The target is Hfq, a bacterial RNA-binding protein. Its site for this antibody Fv is a stretch of beta strands and the loops beside them.

Hfq sequence: MAERSQNLQDLFLNSVRKQKISLTIFLINGVKLTGIVTSFDNFCVLLRRDGHSQLVYKHAISTIMPSQPVQMFEGEEA

Starting design: VH: QITLKESGPTLVKPTQTLTLTCTVSGFSVTSYGVHWIRQPPGKALEWLGVIFPSNQLAYNAAFMSRLTITKDNSKNQVVLTMNNMDPVDTATYYCAREDGDYFGLDYWGQGTLVTVSS VL: DIQMTQSPSSLSASVGDRVTITCKASQDISNYLAWYQQKPGKAPKLLIYDASKRATGVPDRFSGSGYGTDFTFTISSLQPEDIATYFCQQVRIIRTTFGQGTKLEIK

Predicted starting complex, target first:
Amino acid sequence: MAERSQNLQDLFLNSVRKQKISLTIFLINGVKLTGIVTSFDNFCVLLRRDGHSQLVYKHAISTIMPSQPVQMFEGEEA
Amino acid sequence: QITLKESGPTLVKPTQTLTLTCTVSGFSVTSYGVHWIRQPPGKALEWLGVIFPSNQLAYNAAFMSRLTITKDNSKNQVVLTMNNMDPVDTATYYCAREDGDYFGLDYWGQGTLVTVSS
Amino acid sequence: DIQMTQSPSSLSASVGDRVTITCKASQDISNYLAWYQQKPGKAPKLLIYDASKRATGVPDRFSGSGYGTDFTFTISSLQPEDIATYFCQQVRIIRTTFGQGTKLEIK
């Protein structure tokens, strides 16, 4: 079994996904991306822009800048 | 109405430090990235650097030893400092806003000509 | 860093002509490309973003296309007021770069 609490990364990514907040994603190699998070897992974020989806590996991300304030809620989902 | 305006000295002597201030209105420097670009007379645009709302910075590699970009959120200003000026640095200096959705520079200041000479 | 190579460096065309300017990136920039018009003595003006989308208020005669490394800017029917220098810019990476510009003159 695994007991887990929601970490800050998952809380943030779920919040922006549910609120459909546009993001700027800065990659460690200096690339900028923009779009909306449609899904994610432990390793990847799926980003949609202009009807196209792009798989972004989390280890390549430096900073995520939301286009507007993100409302963050602590909690567990069943 | 969105505006940007560059201000500072128009004449600088070689070896001196240039300080230019970009004062913005109609948007906040806490919401949009602001770039500095210069253009020597009759020549191409040269990107100098950017500061983002997150305070993340980037500089053109050719100038990064001489450049500092800072911002003052309360005054809605972005400041460019460039050390050790040389006559080849004579150019019109612009600040410009980056759109957050497509990253184009959608609003530019009118520019200020800085002449570097004895 | 990504180099942007723009061609031609200058051109002269007649009113009503179709004008084409190209821009080549040294590596893949997807559609993260902008085009600017700069009239003498003025700041640049954004014309095209996302390689193909016109900015607000930009006339239909201006268009852009391309994806990856090869991009084209087109004026479908040149007008006298289109005398300007045109620049491309890659916005794929934070250290953005401009093409060297294309000076357009009316003969």
């Amino acid at each position: 079994m695994a007991e887990r609490s929601q970490n800050l990364q998952d809380l943030f990514l779920n919040s922006v996904r549910k609120q459909k907040i546009s993001l700027t994603i800065f990659l460690i190699n200096g690339v900028k991306l923009t779009g909306i998070v449609t899904s994610f897992d432990n390793f990847c974020v799926l980003l949609r822009r202009d009807g196209h989806s792009q798989l972004v590996y989390k280890h390549a991300i430096s900073t995520i800048m939301p286009s507007q304030p993100v409302q963050m809620f602590e909690g567990e989902e069943a | 109405q969105i505006t940007l305006k560059e201000s500072g000295p128009t004449l600088v002597k070689p070896t001196q430090t240039l300080t230019l201030t970009c004062t913005v209105s109609g948007f906040s420097v806490t919401s949009y990235g602001v770039h500095w670009i210069r253009q020597p007379p009759g020549k191409a645009l040269e990107w100098l650097g950017v500061i983002f709302p997150s305070n993340q910075l980037a500089y053109n590699a050719a100038f990064m030893s001489r450049l500092t970009i800072t911002k003052d959120n309360s005054k809605n200003q972005v400041v460019l400092t460039m050390n050790n000026m040389d006559p080849v640095d004579t150019a019109t200096y612009y600040c410009a806003r980056e759109d957050g959705d497509y990253f184009g520079l959608d609003y530019w200041g009118q520019g200020t000509l800085v002449t570097v000479s004895s | 860093d990504i180099q942007m190579t723009q061609s031609p460096s200058s051109l002269s065309a007649s009113v009503g002509d179709r004008v084409t300017i190209t821009c080549k990136a040294s590596q893949d920039i997807s559609n993260y490309l902008a085009w600017y018009q700069q009239k003498p003595g003025k700041a640049p003006k954004l014309l095209i973003y996302d390689a193909s989308k016109r900015a607000t208020g930009v006339p239909d005669r201006f268009s852009g296309s391309g994806y990856g490394t090869d991009f084209t800017f087109t004026i479908s029917s040149l007008q006298p007021e289109d005398i300007a220098t045109y620049f491309c810019q890659q916005v794929r990476i934070i250290r953005t770069t401009f093409g060297q510009g294309t000076k357009l003159e009316i003969k």

Binder residues carry the label VH or VL and are numbered sequentially along each chain; unlabelled residues belong to Hfq. The strands present hydrophobic Phe26, Val31, Leu33 and Met65 among Thr24, Gly30, Lys32, Thr34, Arg49 and Thr63, while the loops add Ser22, Asp50 and Ser67. The structures are computed, so read every effect on binding as a prediction, not a measurement. Each step alters the working design, meaning the best one so far.

Q: What does VH G100H, in CDR-H3, do to the starting design?

A: The variant is predicted to bind more tightly and becomes the working design. Glycine only grazes Thr24 and Thr34. Histidine rests against Ser67 and hydrogen-bonds to that residue's backbone, while its own backbone bonds to Thr34. Reaching the loop with a polar ring seems to outweigh a lost contact between VL Tyr32 and Leu33.

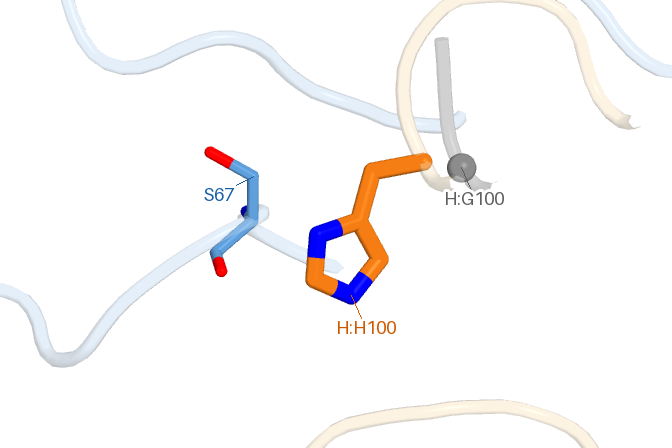
VH G100H near Ser67, with the old residue in gray, the new in orange and the target in blue. Throughout, dashed lines are the polar contacts of just the one model drawn; the text counts only contacts that most of the models share.

Q: How does VL N31E, in CDR-L1, fare?

A: Predicted binding is about the same, so asparagine stays. Its hydrogen bond to Arg49 becomes a salt bridge with glutamate, but the new negative charge also lies near Hfq's Asp50. Attraction and repulsion may cancel.

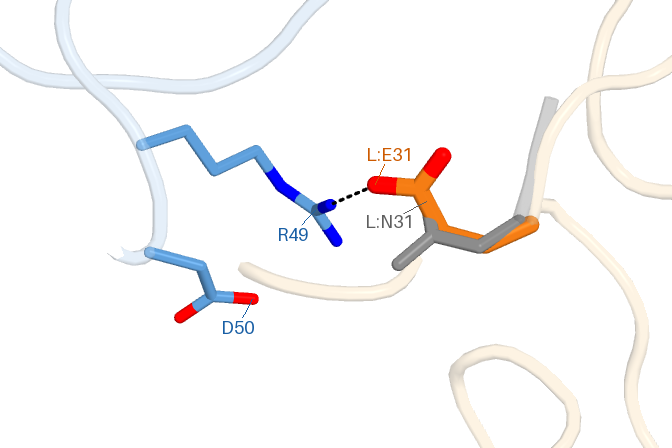
VL N31E beside Hfq's Arg49 and Asp50.

Q: What follows from VH H100S?

A: This design is predicted to bind more weakly, and histidine is kept. Serine merely brushes Thr24, Thr34 and Ser67, without the histidine's hydrogen bonds. Although polar, it is probably too short to engage the loop.

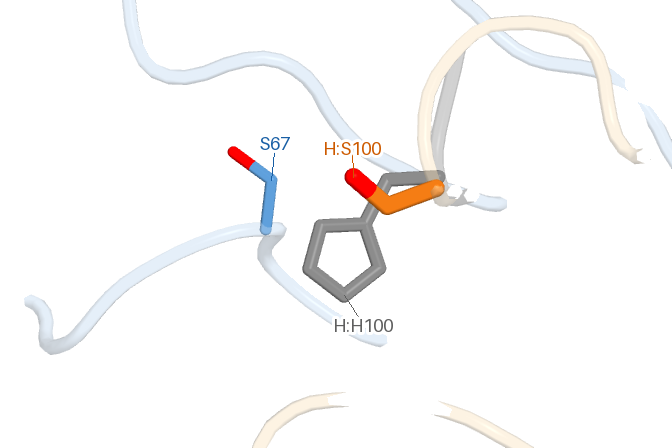
VH H100S with Hfq's Ser67.

Q: VH F103Y adds a hydroxyl to a CDR-H3 ring. What is the effect?

A: The tyrosine variant is predicted to bind far more weakly and is dropped. Phenylalanine lies against Thr24, Lys32, Leu33 and Thr34, of which tyrosine keeps only Thr34. VL Tyr32 regains Leu33, but VH Gln56 leaves Phe26 and VH His100 loses its bond to Thr34. The site may have no room for the hydroxyl, forcing the ring and its neighbors to shift.

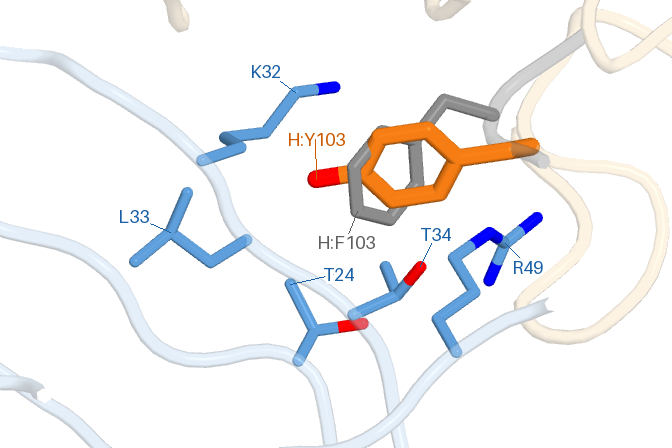
VH F103Y among Hfq's Thr24, Lys32, Leu33, Thr34 and Arg49.

Q: Where does VH D101T, also in CDR-H3, leave the design?

A: It is predicted to bind much as before, and aspartate remains. The aspartate hydrogen-bonds to Ser22, whereas threonine makes only glancing contact with Ser22 and Thr34. That bond appears to be worth little, as is common where water can substitute.

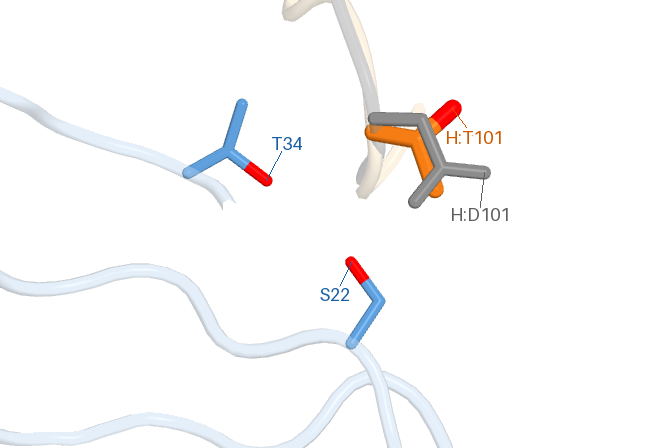
VH D101T near Hfq's Ser22 and Thr34.

Q: What comes of VL K53H, in CDR-L2?

A: No real difference in binding is predicted, so lysine stays. Histidine trades the salt bridge with Hfq's Asp50 for a hydrogen bond and close contact with the same residue, and VL Tyr32 meets Leu33 again. The exchange looks roughly even.

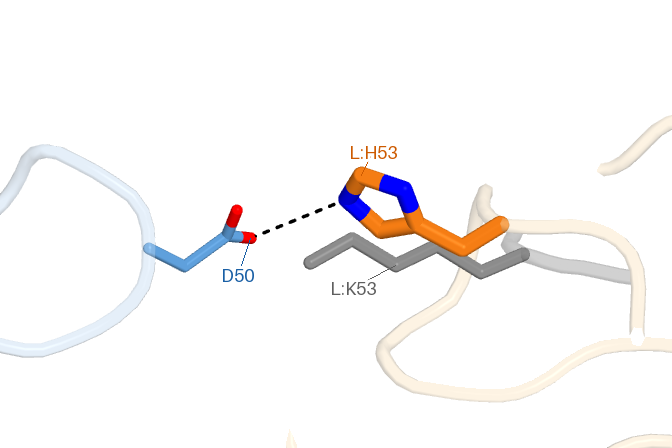
VL K53H beside Hfq's Asp50.

Q: How does the design respond to VH F103S?

A: With serine it is predicted to bind more weakly, and the change is set aside. The ring's broad contact with the strands shrinks to a light touch on Thr34 and Arg49. VH Gln56 also loses Phe26, and VH His100 its bond to Thr34. A small polar group presumably leaves the ring's space unfilled.

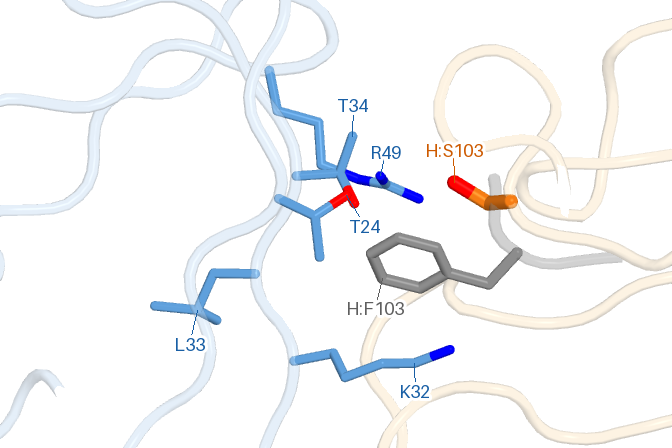
VH F103S with Hfq's Thr24, Lys32, Leu33, Thr34 and Arg49.

Q: What happens with VH H100A?

A: The alanine variant is predicted to bind more weakly than the working design, which stands. Its backbone hydrogen-bonds to Thr24 and VL Tyr32 recovers Leu33, but the histidine's links to Thr34 and Ser67 are gone. Together with glycine and serine, this suggests that small residues lack the necessary reach.

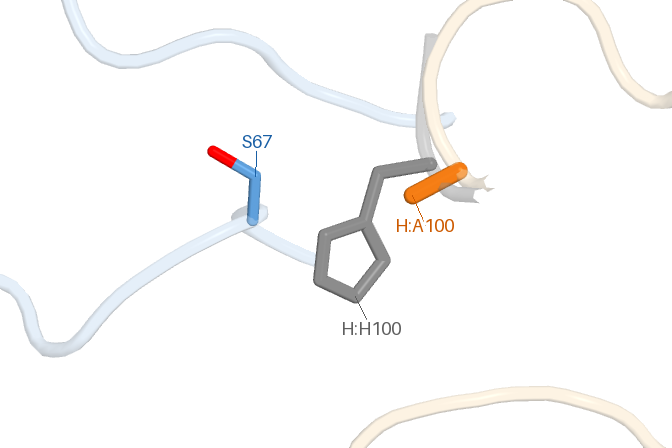
VH H100A near Hfq's Ser67.

Q: VH D101N swaps an acid for its amide. How does it compare?

A: The two are level in predicted binding, and the working design is unchanged. Asparagine preserves the hydrogen bond to Ser22 without the negative charge, implying that the charge contributes little here.

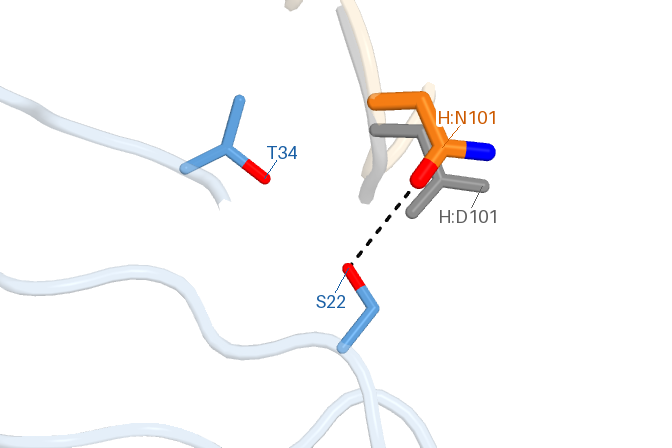
VH D101N with Hfq's Ser22 and Thr34.

Q: What does a charge reversal in CDR-L2, VL D50R, bring?

A: Predicted binding hardly moves, and the change is not kept. VL Asp50 forms a salt bridge with Arg49 but sits near Hfq's own Asp50. Arginine mirrors this, lying against and pairing with Hfq's Asp50 while approaching the like charge of Arg49; VL Lys53 also loses its salt bridge. With opposite charges adjacent on the target, either sign seems to bring both a benefit and a cost.

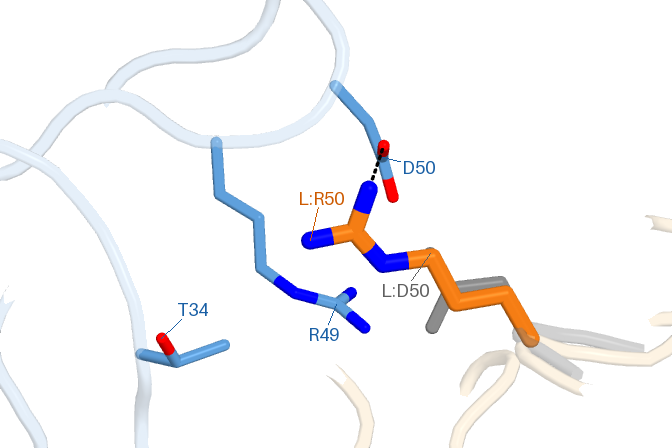
VL D50R beside Hfq's Thr34, Arg49 and Asp50.

Q: How does VH F103V turn out?

A: This step gives a design predicted to bind more weakly, so phenylalanine stays. Valine only skims Lys32 and Arg49. VL Tyr32 regains Leu33, but VH Gln56 parts from Phe26 and the VH His100 bond to Thr34 breaks. Being hydrophobic is apparently not enough without the ring's size.

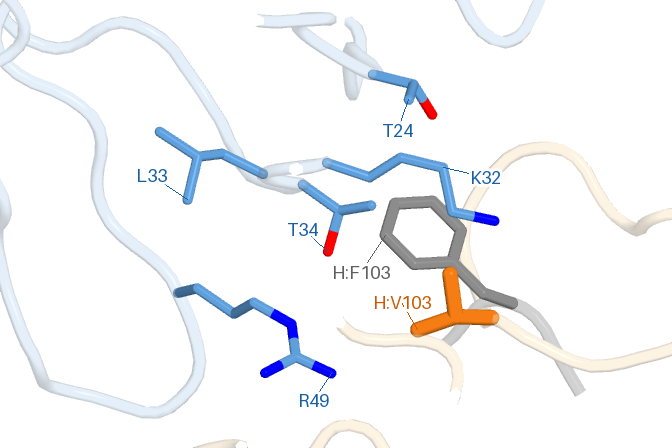
VH F103V among Hfq's Thr24, Lys32, Leu33, Thr34 and Arg49.

Q: And what of VH F103I?

A: It too is predicted to bind more weakly and is discarded. Of the ring's partners, isoleucine holds only Thr34, and VH His100 again loses its bond to that residue. A branched side chain probably cannot lie across the strands as a flat ring does.

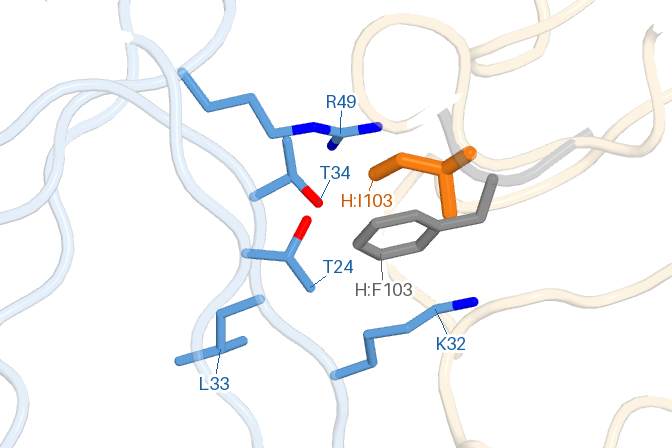
VH F103I with Hfq's Thr24, Lys32, Leu33, Thr34 and Arg49.

Q: What is the result of VH D101S?

A: Binding is predicted to be essentially unaltered, and aspartate is retained. Serine gives up the Ser22 hydrogen bond and scarcely reaches Thr34. As with threonine, the design seems indifferent to losing that bond.

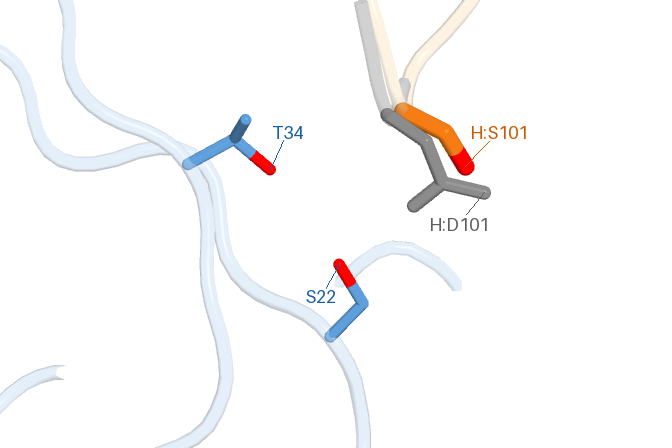
VH D101S near Hfq's Ser22 and Thr34.

Q: In CDR-L3, what does VL R92F do?

A: The new design is predicted to bind more tightly, and the change is carried forward. Both residues contact Val31 and share a backbone-to-backbone hydrogen bond with Lys32. VL Tyr32 regains Leu33, but it also does so in steps that bring no gain, so the contacts explain little. Plausibly, a nonpolar side chain suits the surface around Val31 better than a charged one.

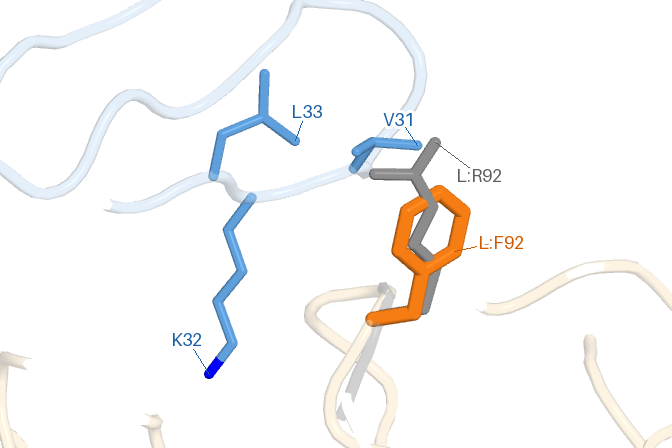
VL R92F beside Hfq's Val31, Lys32 and Leu33.

Q: How does this working design take VH F103W?

A: With tryptophan it is predicted to bind far more weakly, so phenylalanine remains. The modeled complex is too uncertain for any new contacts to be described. The larger ring may not fit where phenylalanine meets Thr24, Lys32, Leu33 and Thr34, which would agree with the tyrosine result.

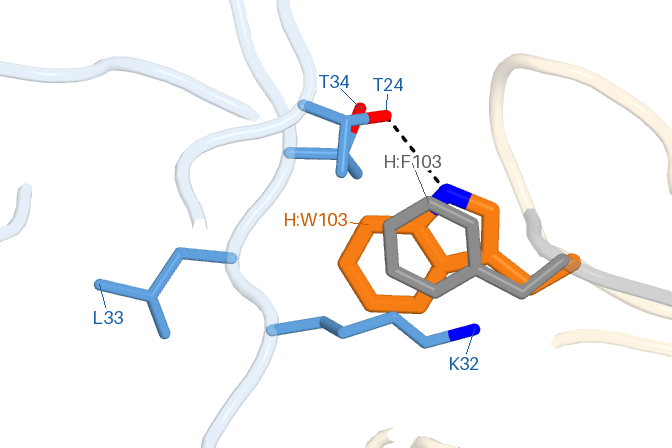
VH F103W with Hfq's Thr24, Lys32, Leu33 and Thr34.

Q: VL I93G removes a side chain from CDR-L3. What follows?

A: The glycine variant, predicted to bind more tightly, becomes the working design. Isoleucine sits against Gly30 and Val31, while glycine makes only faint contact with them and Lys32. The gains lie elsewhere: the VL Val91 backbone hydrogen-bonds to Lys32, VL Phe92 reaches Leu33, and VH Phe52 meets Lys32. Less bulk or greater backbone freedom may let these residues settle closer.

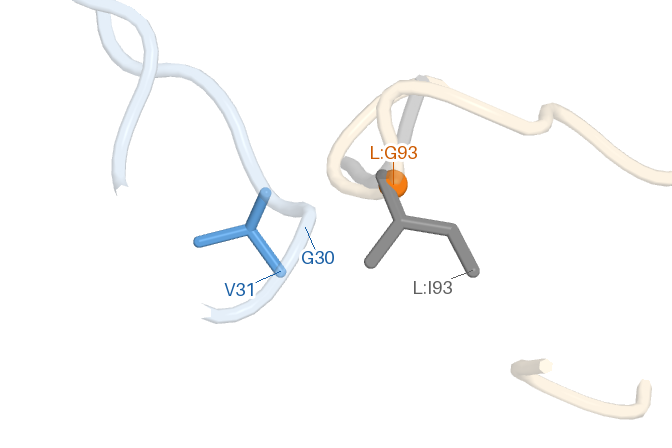
VL I93G near Hfq's Gly30 and Val31.

Q: What effect does VH F52M have in CDR-H2?

A: The design is predicted to bind more weakly, and methionine is not adopted. It keeps the phenylalanine's contacts with Phe26 and Met65 but not with Lys32, which also loses its bond to VL Val91. A rigid ring may hold that lysine in place better than a flexible chain can.

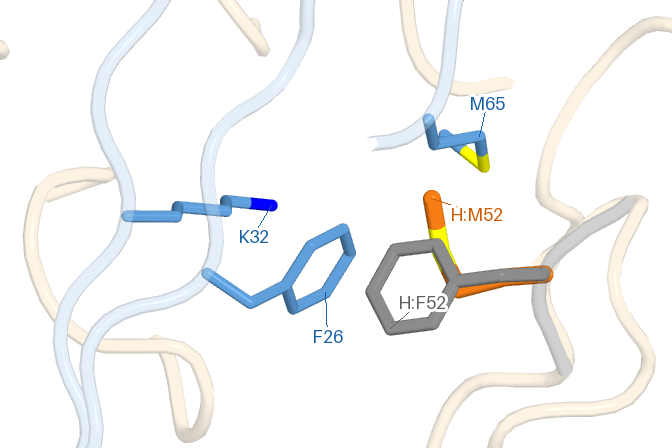
VH F52M among Hfq's Phe26, Lys32 and Met65.

Q: How does VL F92L compare with the working design?

A: The prediction is for similar binding, so phenylalanine stays. Leucine retains the Val31 contact and the backbone bond with Lys32 but does not reach Leu33. Nonpolar character therefore seems to matter more here than an aromatic ring or the Leu33 contact.

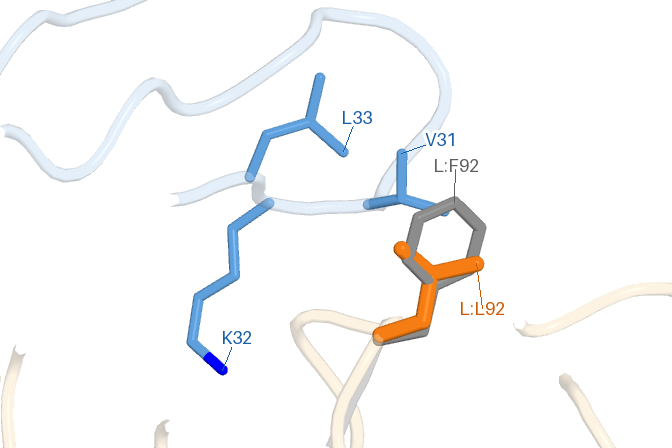
VL F92L beside Hfq's Val31, Lys32 and Leu33.

The best design overall combines VH G100H, VL R92F and VL I93G. It is predicted to bind far more tightly than the start, and its interface is modeled with confidence.

Final design: VH: QITLKESGPTLVKPTQTLTLTCTVSGFSVTSYGVHWIRQPPGKALEWLGVIFPSNQLAYNAAFMSRLTITKDNSKNQVVLTMNNMDPVDTATYYCAREDHDYFGLDYWGQGTLVTVSS VL: DIQMTQSPSSLSASVGDRVTITCKASQDISNYLAWYQQKPGKAPKLLIYDASKRATGVPDRFSGSGYGTDFTFTISSLQPEDIATYFCQQVFGIRTTFGQGTKLEIK

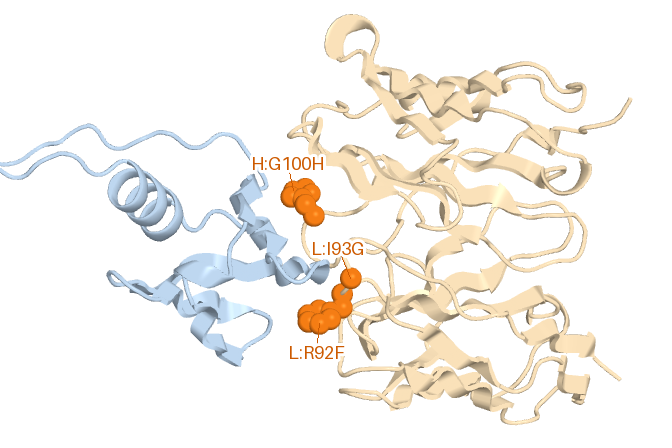
The final complex, with Hfq in pale blue, the binder in pale orange and the changes VH G100H, VL R92F and VL I93G as orange spheres.

The predictions favor a binder that covers Hfq's strands with well-fitted nonpolar side chains. VH 103 is the most demanding position tested: phenylalanine spans Thr24 and Lys32 through Thr34, smaller or branched residues fare worse, and tyrosine and tryptophan fare far worse. VH 52 prefers phenylalanine to methionine against Phe26, Lys32 and Met65. At VH 100, histidine reaching Ser67 is favored over small residues.

In CDR-L3, the predictions favor phenylalanine or leucine at VL 92 beside Val31, and glycine over isoleucine at VL 93. The loop can then bond through its backbone, from VL Val91 and VL Phe92 to Lys32 and from VL Ile94 to Gly30. The VH Glu98 salt bridge with Lys32 and the VL Tyr32 contacts with Leu33, Thr34 and Arg49 also support the modeled interface, though no step tests them.

Changes at VH 101, or at VL 31, 50 and 53 around Hfq's Arg49 and Asp50, make little predicted difference. The things to avoid are resizing the ring at VH 103, shortening VH 100, giving up the ring at VH 52, and returning to arginine at VL 92 or isoleucine at VL 93.